# Fitting a minibinder to a bacterial DUF2750 protein

How can a small protein grip a surface where greasy patches lie among acidic side chains and exposed loop backbone? This site on a bacterial DUF2750 domain-containing protein poses that problem: a binder must cover nonpolar groups without stranding polar ones away from water.

Target sequence: MNPKQIEAVLKLSGHDRYRHFLKVVADKESAWGLYEDGWALAADDDGNPVFPLWPAKEYAALCAVGEWAGYEPSDIDVDELLEELLPSLMERGTRIGIFPSPSEKGVSPELDRFEQELRDELSQYE

Starting binder, 87 residues: SPPIYFNPPAPGLGGYNPLESVKSLEDAKKFIEDLADILAKYVDPNKDPEAGEKFAKRAMELLEKAETPEEMREAIKKAIEEYWASR

The predicted pose of the binder on its target:
Amino acid sequence: MNPKQIEAVLKLSGHDRYRHFLKVVADKESAWGLYEDGWALAADDDGNPVFPLWPAKEYAALCAVGEWAGYEPSDIDVDELLEELLPSLMERGTRIGIFPSPSEKGVSPELDRFEQELRDELSQYE
Amino acid sequence: SPPIYFNPPAPGLGGYNPLESVKSLEDAKKFIEDLADILAKYVDPNKDPEAGEKFAKRAMELLEKAETPEEMREAIKKAIEEYWASR
């Protein structure tokens, strides 16, 4: 991915980054998190745990700074995301954070809405 | 993909982006250094070998004017915006 593409996507609003995430993940059938002997988590302003997800390796890598230094991008295929990760997040009460950047918060939809929107997007590739 | 094991939420990542973890000058300098390395490794490894150094130099210049953690975060955010605008 070249710097001009990265810049264009990072300029998008949170809503447009969310739509971009859905399209890319449905097309590539994988999403990205940060991993180092376990998946990285953030916390929201109320202290609730938030699982971050990115549509590509490069965007996850940009966030591997500060407290997340030493984490590496690691992919999660869409089947694992839908069948294993999301159920685990629901059980734990962990929120999802879609496409944060180094300086902007991600979008945090309700997990059932996120699942439905991703499944809708996937259905367009059949 | 790796097994589903979650690390504890990183302290200082309130608001779930790395910039929100910057609460001191020391935090700000580490953030700048880390991001400079990532830019060199993942974003511009073959296009501009000095990109990370250019980002870090500009970010440190803006940081010199910052007195509060909020101003430090704004300095870094501005440096990030300038970096992308220059690509």

The binder drapes a long N-terminal loop across the target and rests its first and third helices alongside. All structures and outcomes here come from computer prediction, with no laboratory measurement. Each step changes binder residues in the parent, the best design up to that point.

## 1. What does Asn7Ser + Pro9Tyr do?

The pair underperforms in silico and is dropped. In the binder's long loop, Ser7 keeps the hydrogen bonds to target Trp39 and Tyr71 but loses those Asn7 makes to the backbone of target Glu36 and Gly38, plausibly because serine is shorter. Pro9 rests on target Leu41 and Pro49, whereas Tyr9 finds no lasting partner.

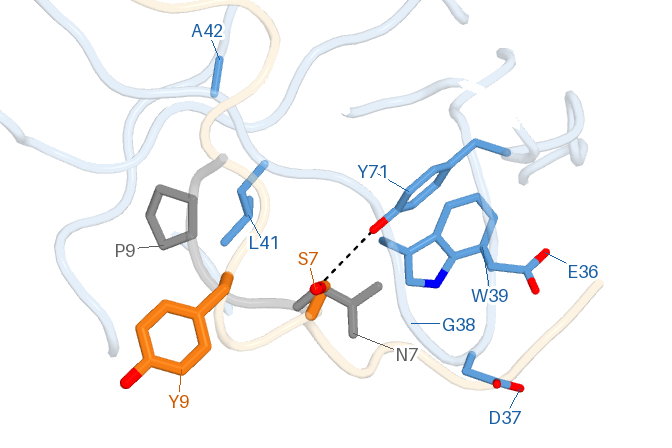
Asn7Ser + Pro9Tyr, with old side chains in gray, new ones in orange and target residues, including Gly38, Trp39 and Leu41, in blue. Each close-up shows one of several predicted models, with close polar atoms joined by dashes; the text follows the consensus of the predictions, so the two can differ.

## 2. How does Ile4Met + Lys77Ser fare?

Predicted affinity is about the same, so the parent stays. Loop residue 4 still touches target Leu85 and trades target Glu84 for Glu80. In the third helix, Ser77 gives up lysine's salt bridge to target Glu104, suggesting that this bridge is dispensable unless the methionine compensates.

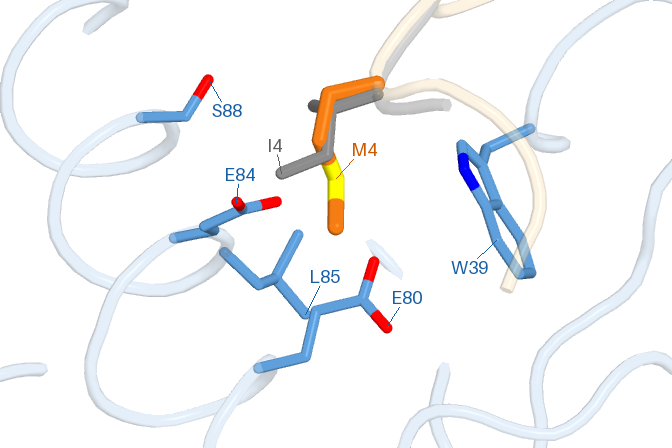
Ile4Met beside target Glu80, Glu84 and Leu85.

## 3. What follows from Asn17Phe + Val43Met?

Predicted affinity is much higher, and this becomes the parent. Loop residue Phe17 retains asparagine's contacts with target Pro102, Ser103 and Glu104 and adds Lys105. In the first helix, Val43 meets only target Leu62, while Met43 also reaches Ile6 and Glu58. The larger side chains probably bury more surface, though neither can be credited alone.

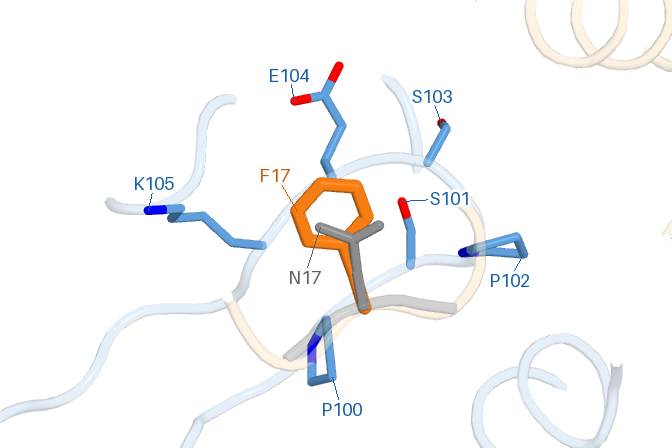
Asn17Phe beside the target loop from Pro100 to Lys105.

## 4. What about Pro9Tyr + Pro11Gly + Pro18Ala?

The calculation strongly disfavors these loop changes. Tyr9 loses proline's seat on target Leu41, Ala42 and Pro49, and position 11 has only glancing contact either way. Pro18 nestles against target Cys63, Val65, Trp68 and Pro102, a patch that Ala18 merely skims. Since proline restricts backbone motion, the loop may also become costlier to order.

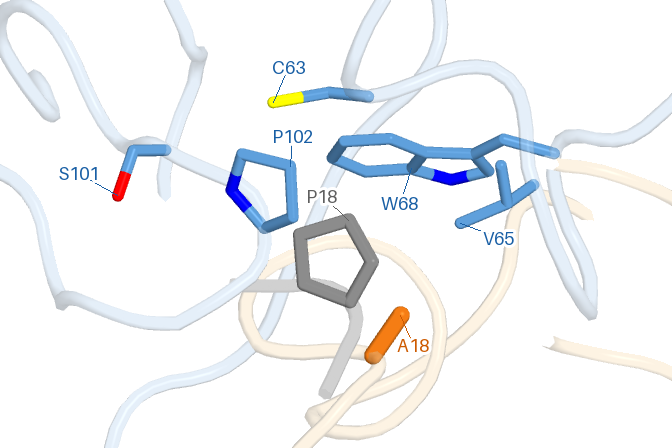
Pro18Ala among target Cys63, Val65, Trp68 and Pro102.

## 5. How does Ala10Leu + Arg87Glu compare?

It underperforms badly in silico. Loop residue Leu10 keeps alanine's backbone bond to target Leu41 and its contact with Trp68. At the binder's tail, Arg87 lies against target Pro3, while Glu87 only brushes target Lys4. Binder Lys77 also loses its salt bridge. Extra negative charge may suit this acidic target poorly, but the contacts do not explain so large a drop.

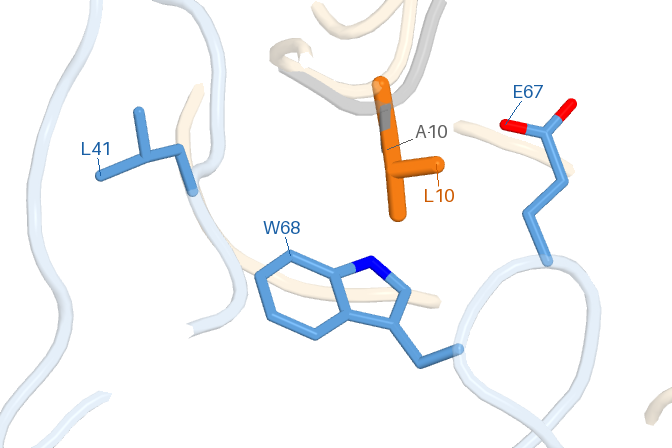
Ala10Leu near target Leu41, Glu67 and Trp68.

## 6. What happens with Tyr16Phe + Pro18Ile + Leu19Gln?

Predicted affinity is far lower. Loop residue 16 leaves its berth on target Ala42, Val50, Gly97, Pro100 and Gly106. Ile18 takes over Leu19's backbone bond to target Pro102 but abandons target Cys63, Val65 and Trp68, and Gln19 comes away. This stretch appears to slip out of register.

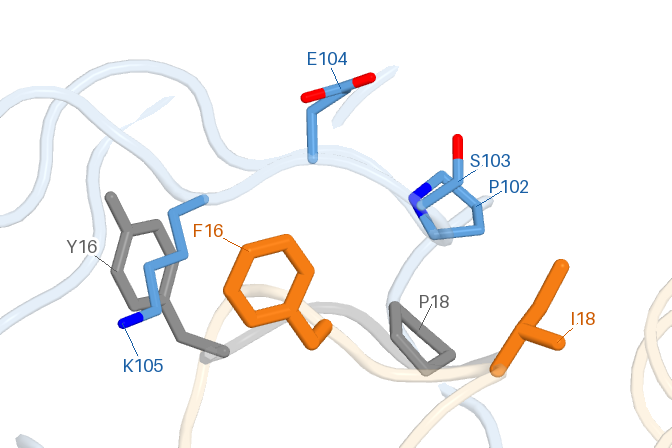
Tyr16Phe + Pro18Ile near target Pro102 to Lys105, with the old binder laid onto the new pose.

## 7. What does Phe17Asn + Met43Val + Gly52Ala do?

The set is predicted to be harmful. Asn17 loses target Lys105, and Val43 loses target Glu58 while picking up target Pro3. Position 52, in the second helix, has no stable target contact in either form. Undoing step 3 thus supports the value of Phe17 and Met43 as a pair.

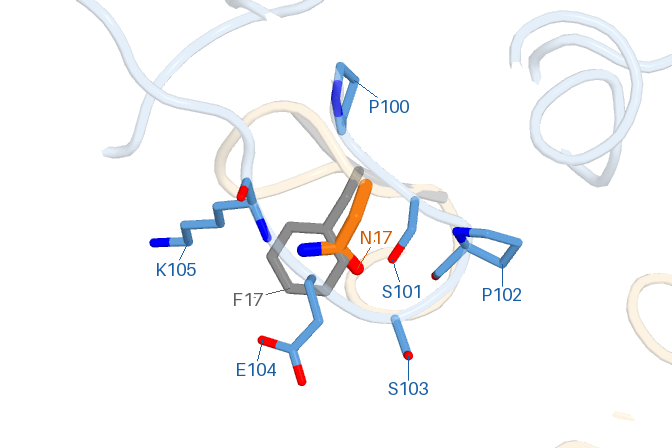
Phe17Asn alongside target Pro102, Ser103, Glu104 and Lys105.

## 8. How does Phe6Leu + Asn7Met + Pro18Asn fare?

It is heavily disfavored by the calculation, which finds no reliable placement from which to read new contacts. In the parent's loop, Phe6 sits among target Leu41, Phe51, Leu85, Leu89 and Arg92. Shrinking it while removing Asn7's polar amide and Pro18's ring may loosen several anchors at once.

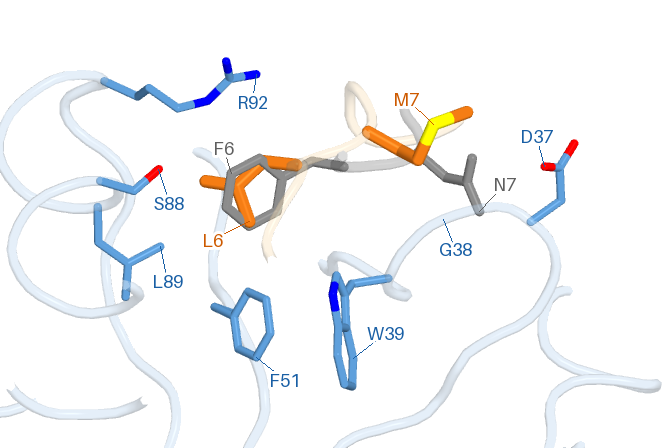
Phe6Leu + Asn7Met with target Trp39, Phe51, Leu89 and Arg92.

## 9. What comes of Asn7Ile + Pro9Ile + Trp84Tyr?

Predicted affinity is much lower. Ile7 touches target Gly38 but makes none of asparagine's hydrogen bonds, and Ile9 retains only target Leu41. Binder Tyr5 and Ala10 lose their backbone pairing too. In the third helix, Trp84 spans target Pro3, Ile6, Glu7, Leu10 and Leu62, of which the smaller tyrosine covers just Glu7 and Leu10.

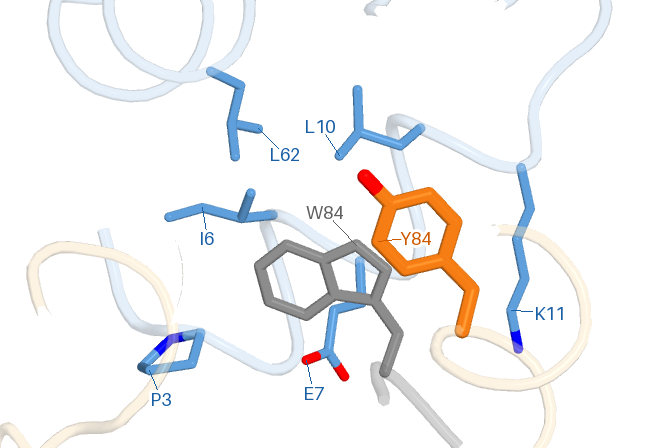
Trp84Tyr facing target Pro3, Ile6, Glu7, Leu10 and Leu62.

## 10. What about Leu19Ala + Lys77Leu + Ile80Thr?

This design underperforms by a wide margin in silico. Ala19 loses leucine's contact with target Ser103 and its backbone bond to Pro102. In the third helix, Leu77 lets go of target Ser103 and Glu104, and Thr80 loses a faint contact with target Pro102. Given step 2, wider loosening around this target loop is a likelier cause than the missing salt bridge alone.

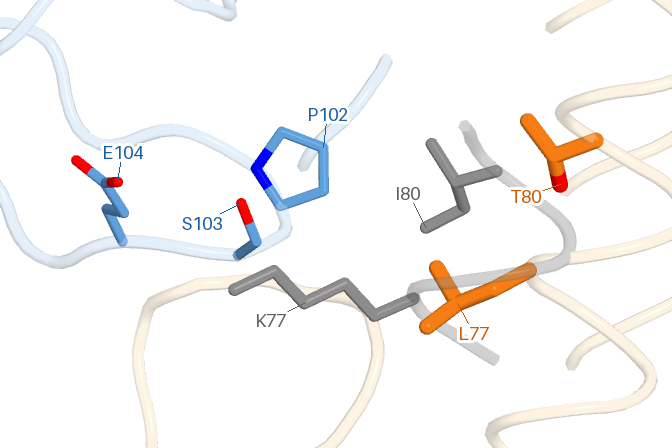
Lys77Leu + Ile80Thr opposite target Pro102, Ser103 and Glu104.

## 11. How does Ser1Ala + Ile4Thr + Tyr42Leu compare?

The calculation disfavors it. At the binder's N-terminus, position 1 goes from grazing target Glu84 to resting on Tyr35, and position 4 moves from target Glu84 and Leu85 to Ser88. In the first helix, Tyr42 lies on target Lys57, Ala61 and Pro73 and hydrogen-bonds to Glu72. Leu42, lacking a hydroxyl, shifts to target Glu58 and Leu62, and neighboring binder Lys41 loses its salt bridge to target Glu72.

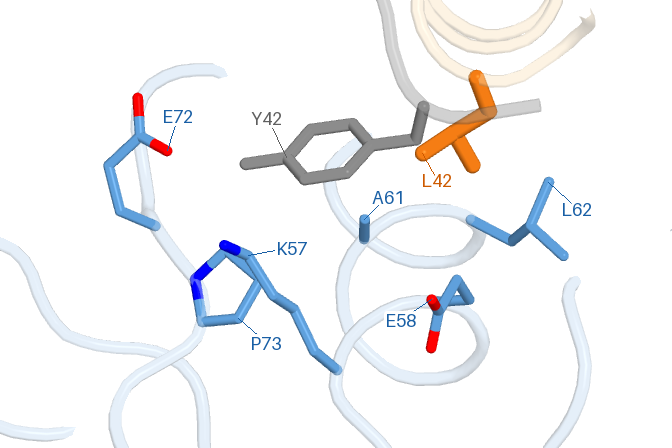
Tyr42Leu amid target Lys57, Glu58, Leu62 and Glu72.

## 12. What happens with Leu13Gly + Gly14Ser + Tyr16Phe?

The design outperforms the parent in silico and replaces it. In the loop, Gly13 gives up leucine's contact with target Trp68, and position 14 still only grazes the surface. Phe16 keeps target Val50, Gly97 and Gly106 while exchanging Ala42 and Pro100 for Lys105 and Ser108. Unlike in step 6, the ring stays seated, perhaps because binder Pro18 and Leu19 are intact. The contacts leave the source of the gain unclear.

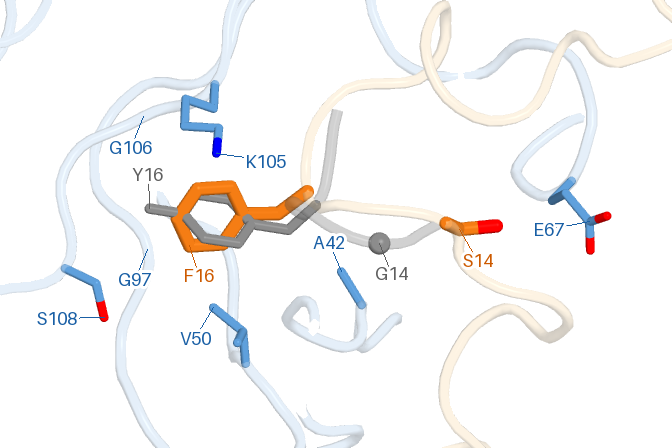
Tyr16Phe + Gly14Ser with target Val50, Gly97, Lys105 and Gly106.

## 13. What does Ile4Val + Pro9Glu + Pro18Asp do?

These loop changes are predicted to be very harmful, and no trustworthy bound arrangement emerges. Ile4 only brushes target Trp39 in this parent, but Pro9 covers target Leu41 and Ala42, and Pro18 covers target Cys63, Val65 and Pro102. Carboxylates would probably pay heavily to shed water against such nonpolar patches.

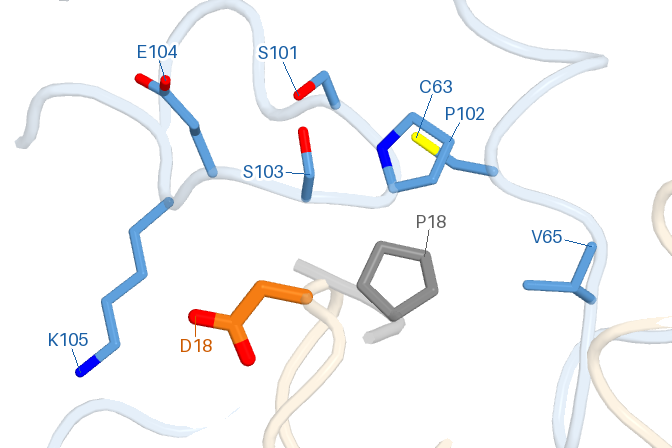
Pro18Asp with target Cys63, Val65 and Pro102.

## 14. What follows from Ser1Leu + Phe17Asp?

Predicted affinity falls steeply. Leu1 settles on target Trp39, Ile76 and Glu80, where serine hardly makes contact. Asp17, however, keeps only target Lys105, losing Pro102, Ser103 and Glu104, and binder Lys77 disengages as well. Repulsion between the new aspartate and target Glu104 is a reasonable guess.

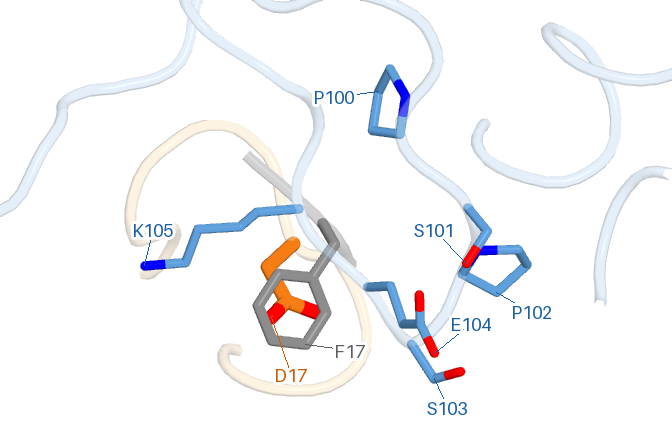
Phe17Asp next to target Pro102, Glu104 and Lys105.

## 15. How does Pro11Ile + Leu19Val + Glu20Asp fare?

It is strongly disfavored by the calculation. Along the loop, Ile11 trades target Glu67 for Trp68 and a backbone bond to Ala43. Val19 preserves leucine's contacts, and Asp20 has no lasting partner where Glu20 sits near the like-charged target Asp45. Binder Ala10 loses target Glu67 and binder Lys77 its salt bridge, but these shifts hardly explain the size of the decline.

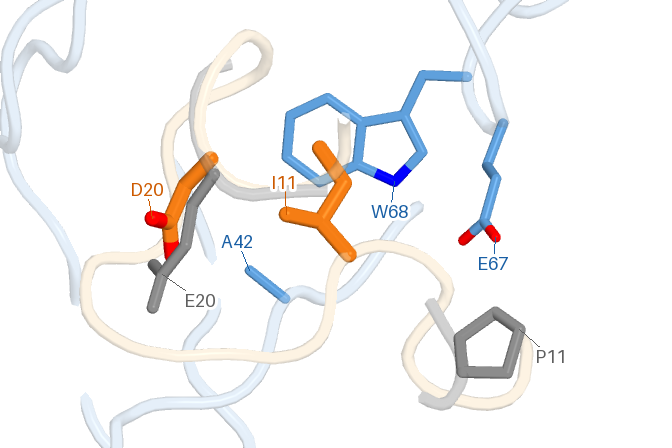
Pro11Ile + Glu20Asp with target Ala42, Glu67 and Trp68, the old binder overlaid on the new pose.

## 16. What comes of Ala10Gly + Pro11Asn + Phe17Leu?

The set greatly underperforms in silico. Gly10 keeps the backbone bond to target Leu41 but loses contact with Glu67, while Asn11 replaces proline's packing against that glutamate with a backbone hydrogen bond. Leu17 holds target Ser103 to Lys105 but misses Pro102. A floppier loop and the missing aromatic ring could both contribute.

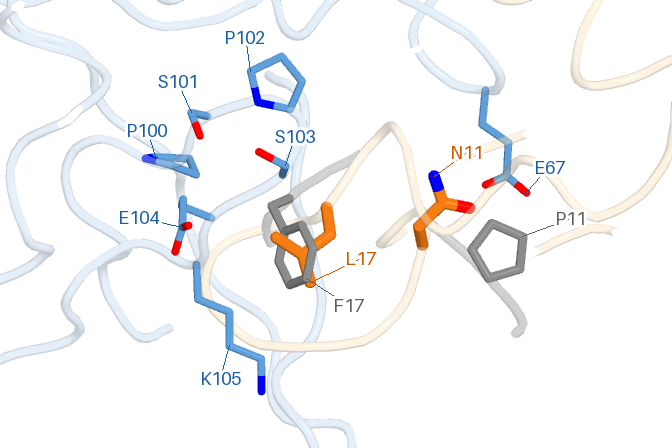
Phe17Leu + Pro11Asn with target Glu67 and Pro100 to Lys105.

## 17. What about Leu35Gln + Leu39Tyr + Gly52Ala?

The combination is predicted to be helpful and is kept. In the first helix, Gln35 preserves leucine's contact with target Val65 and adds a hydrogen bond to the backbone of target Leu62. Tyr39 leans on that same residue, which Leu39 scarcely reaches. Position 52 remains off the interface, so the first-helix changes are the likelier contributors, although none is tested alone.

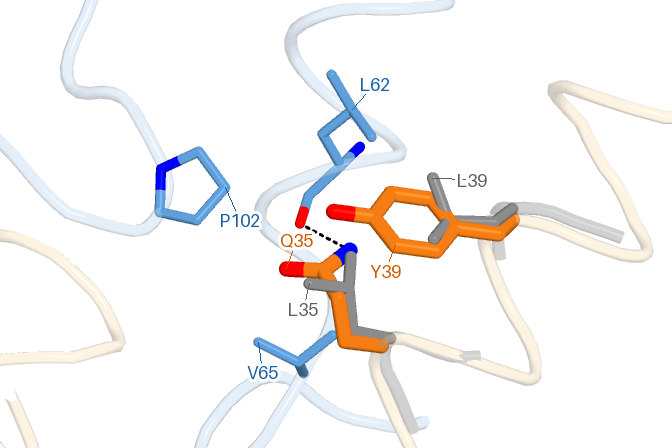
Leu35Gln + Leu39Tyr near target Leu62, Val65 and Pro102.

## Which design comes out on top?

The design from step 17 does, with far higher predicted affinity than the start. It carries Leu13Gly + Gly14Ser + Tyr16Phe + Asn17Phe + Leu35Gln + Leu39Tyr + Val43Met + Gly52Ala, and its interface is modelled with confidence.

Final sequence: SPPIYFNPPAPGGSGFFPLESVKSLEDAKKFIEDQADIYAKYMDPNKDPEAAEKFAKRAMELLEKAETPEEMREAIKKAIEEYWASR

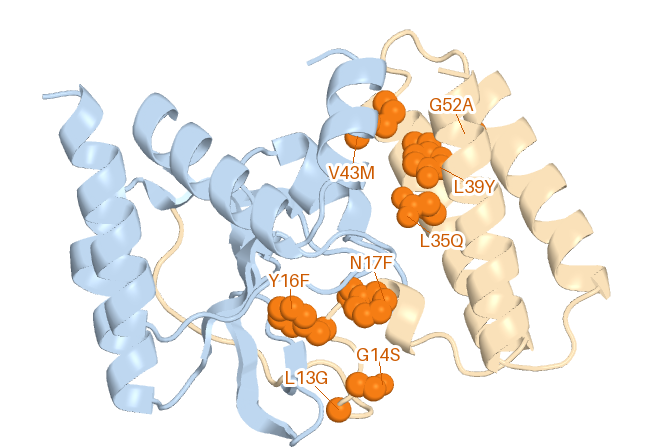
The whole final complex, with the target in pale blue, the binder in pale orange and side chains that differ from the start as orange spheres.

## What does this target want from a binder?

The predictions favor a loop that pairs its backbone with target Trp39, Leu41 and Pro102 and sets rings on the nonpolar patches nearby. On the binder, that means aromatics at 6, 16 and 17, prolines at 9, 11 and 18, leucine at 19 and a hydrogen-bonding asparagine at 7.

On the binder's helices, they favor surrounding target Leu62 with Gln35, Tyr39, Met43 and Trp84, while Tyr42 offers its hydroxyl to target Glu72. Binder positions 4 and 77 appear more tolerant, and position 13 can do without a side chain.

The predictions disfavor acidic residues at binder positions 9, 17 and 18, replacing the prolines at 9, 11 and 18, and shrinking the aromatics at 6, 17, 42 and 84. Because every step combines changes, each of these preferences is an inference from groups of substitutions.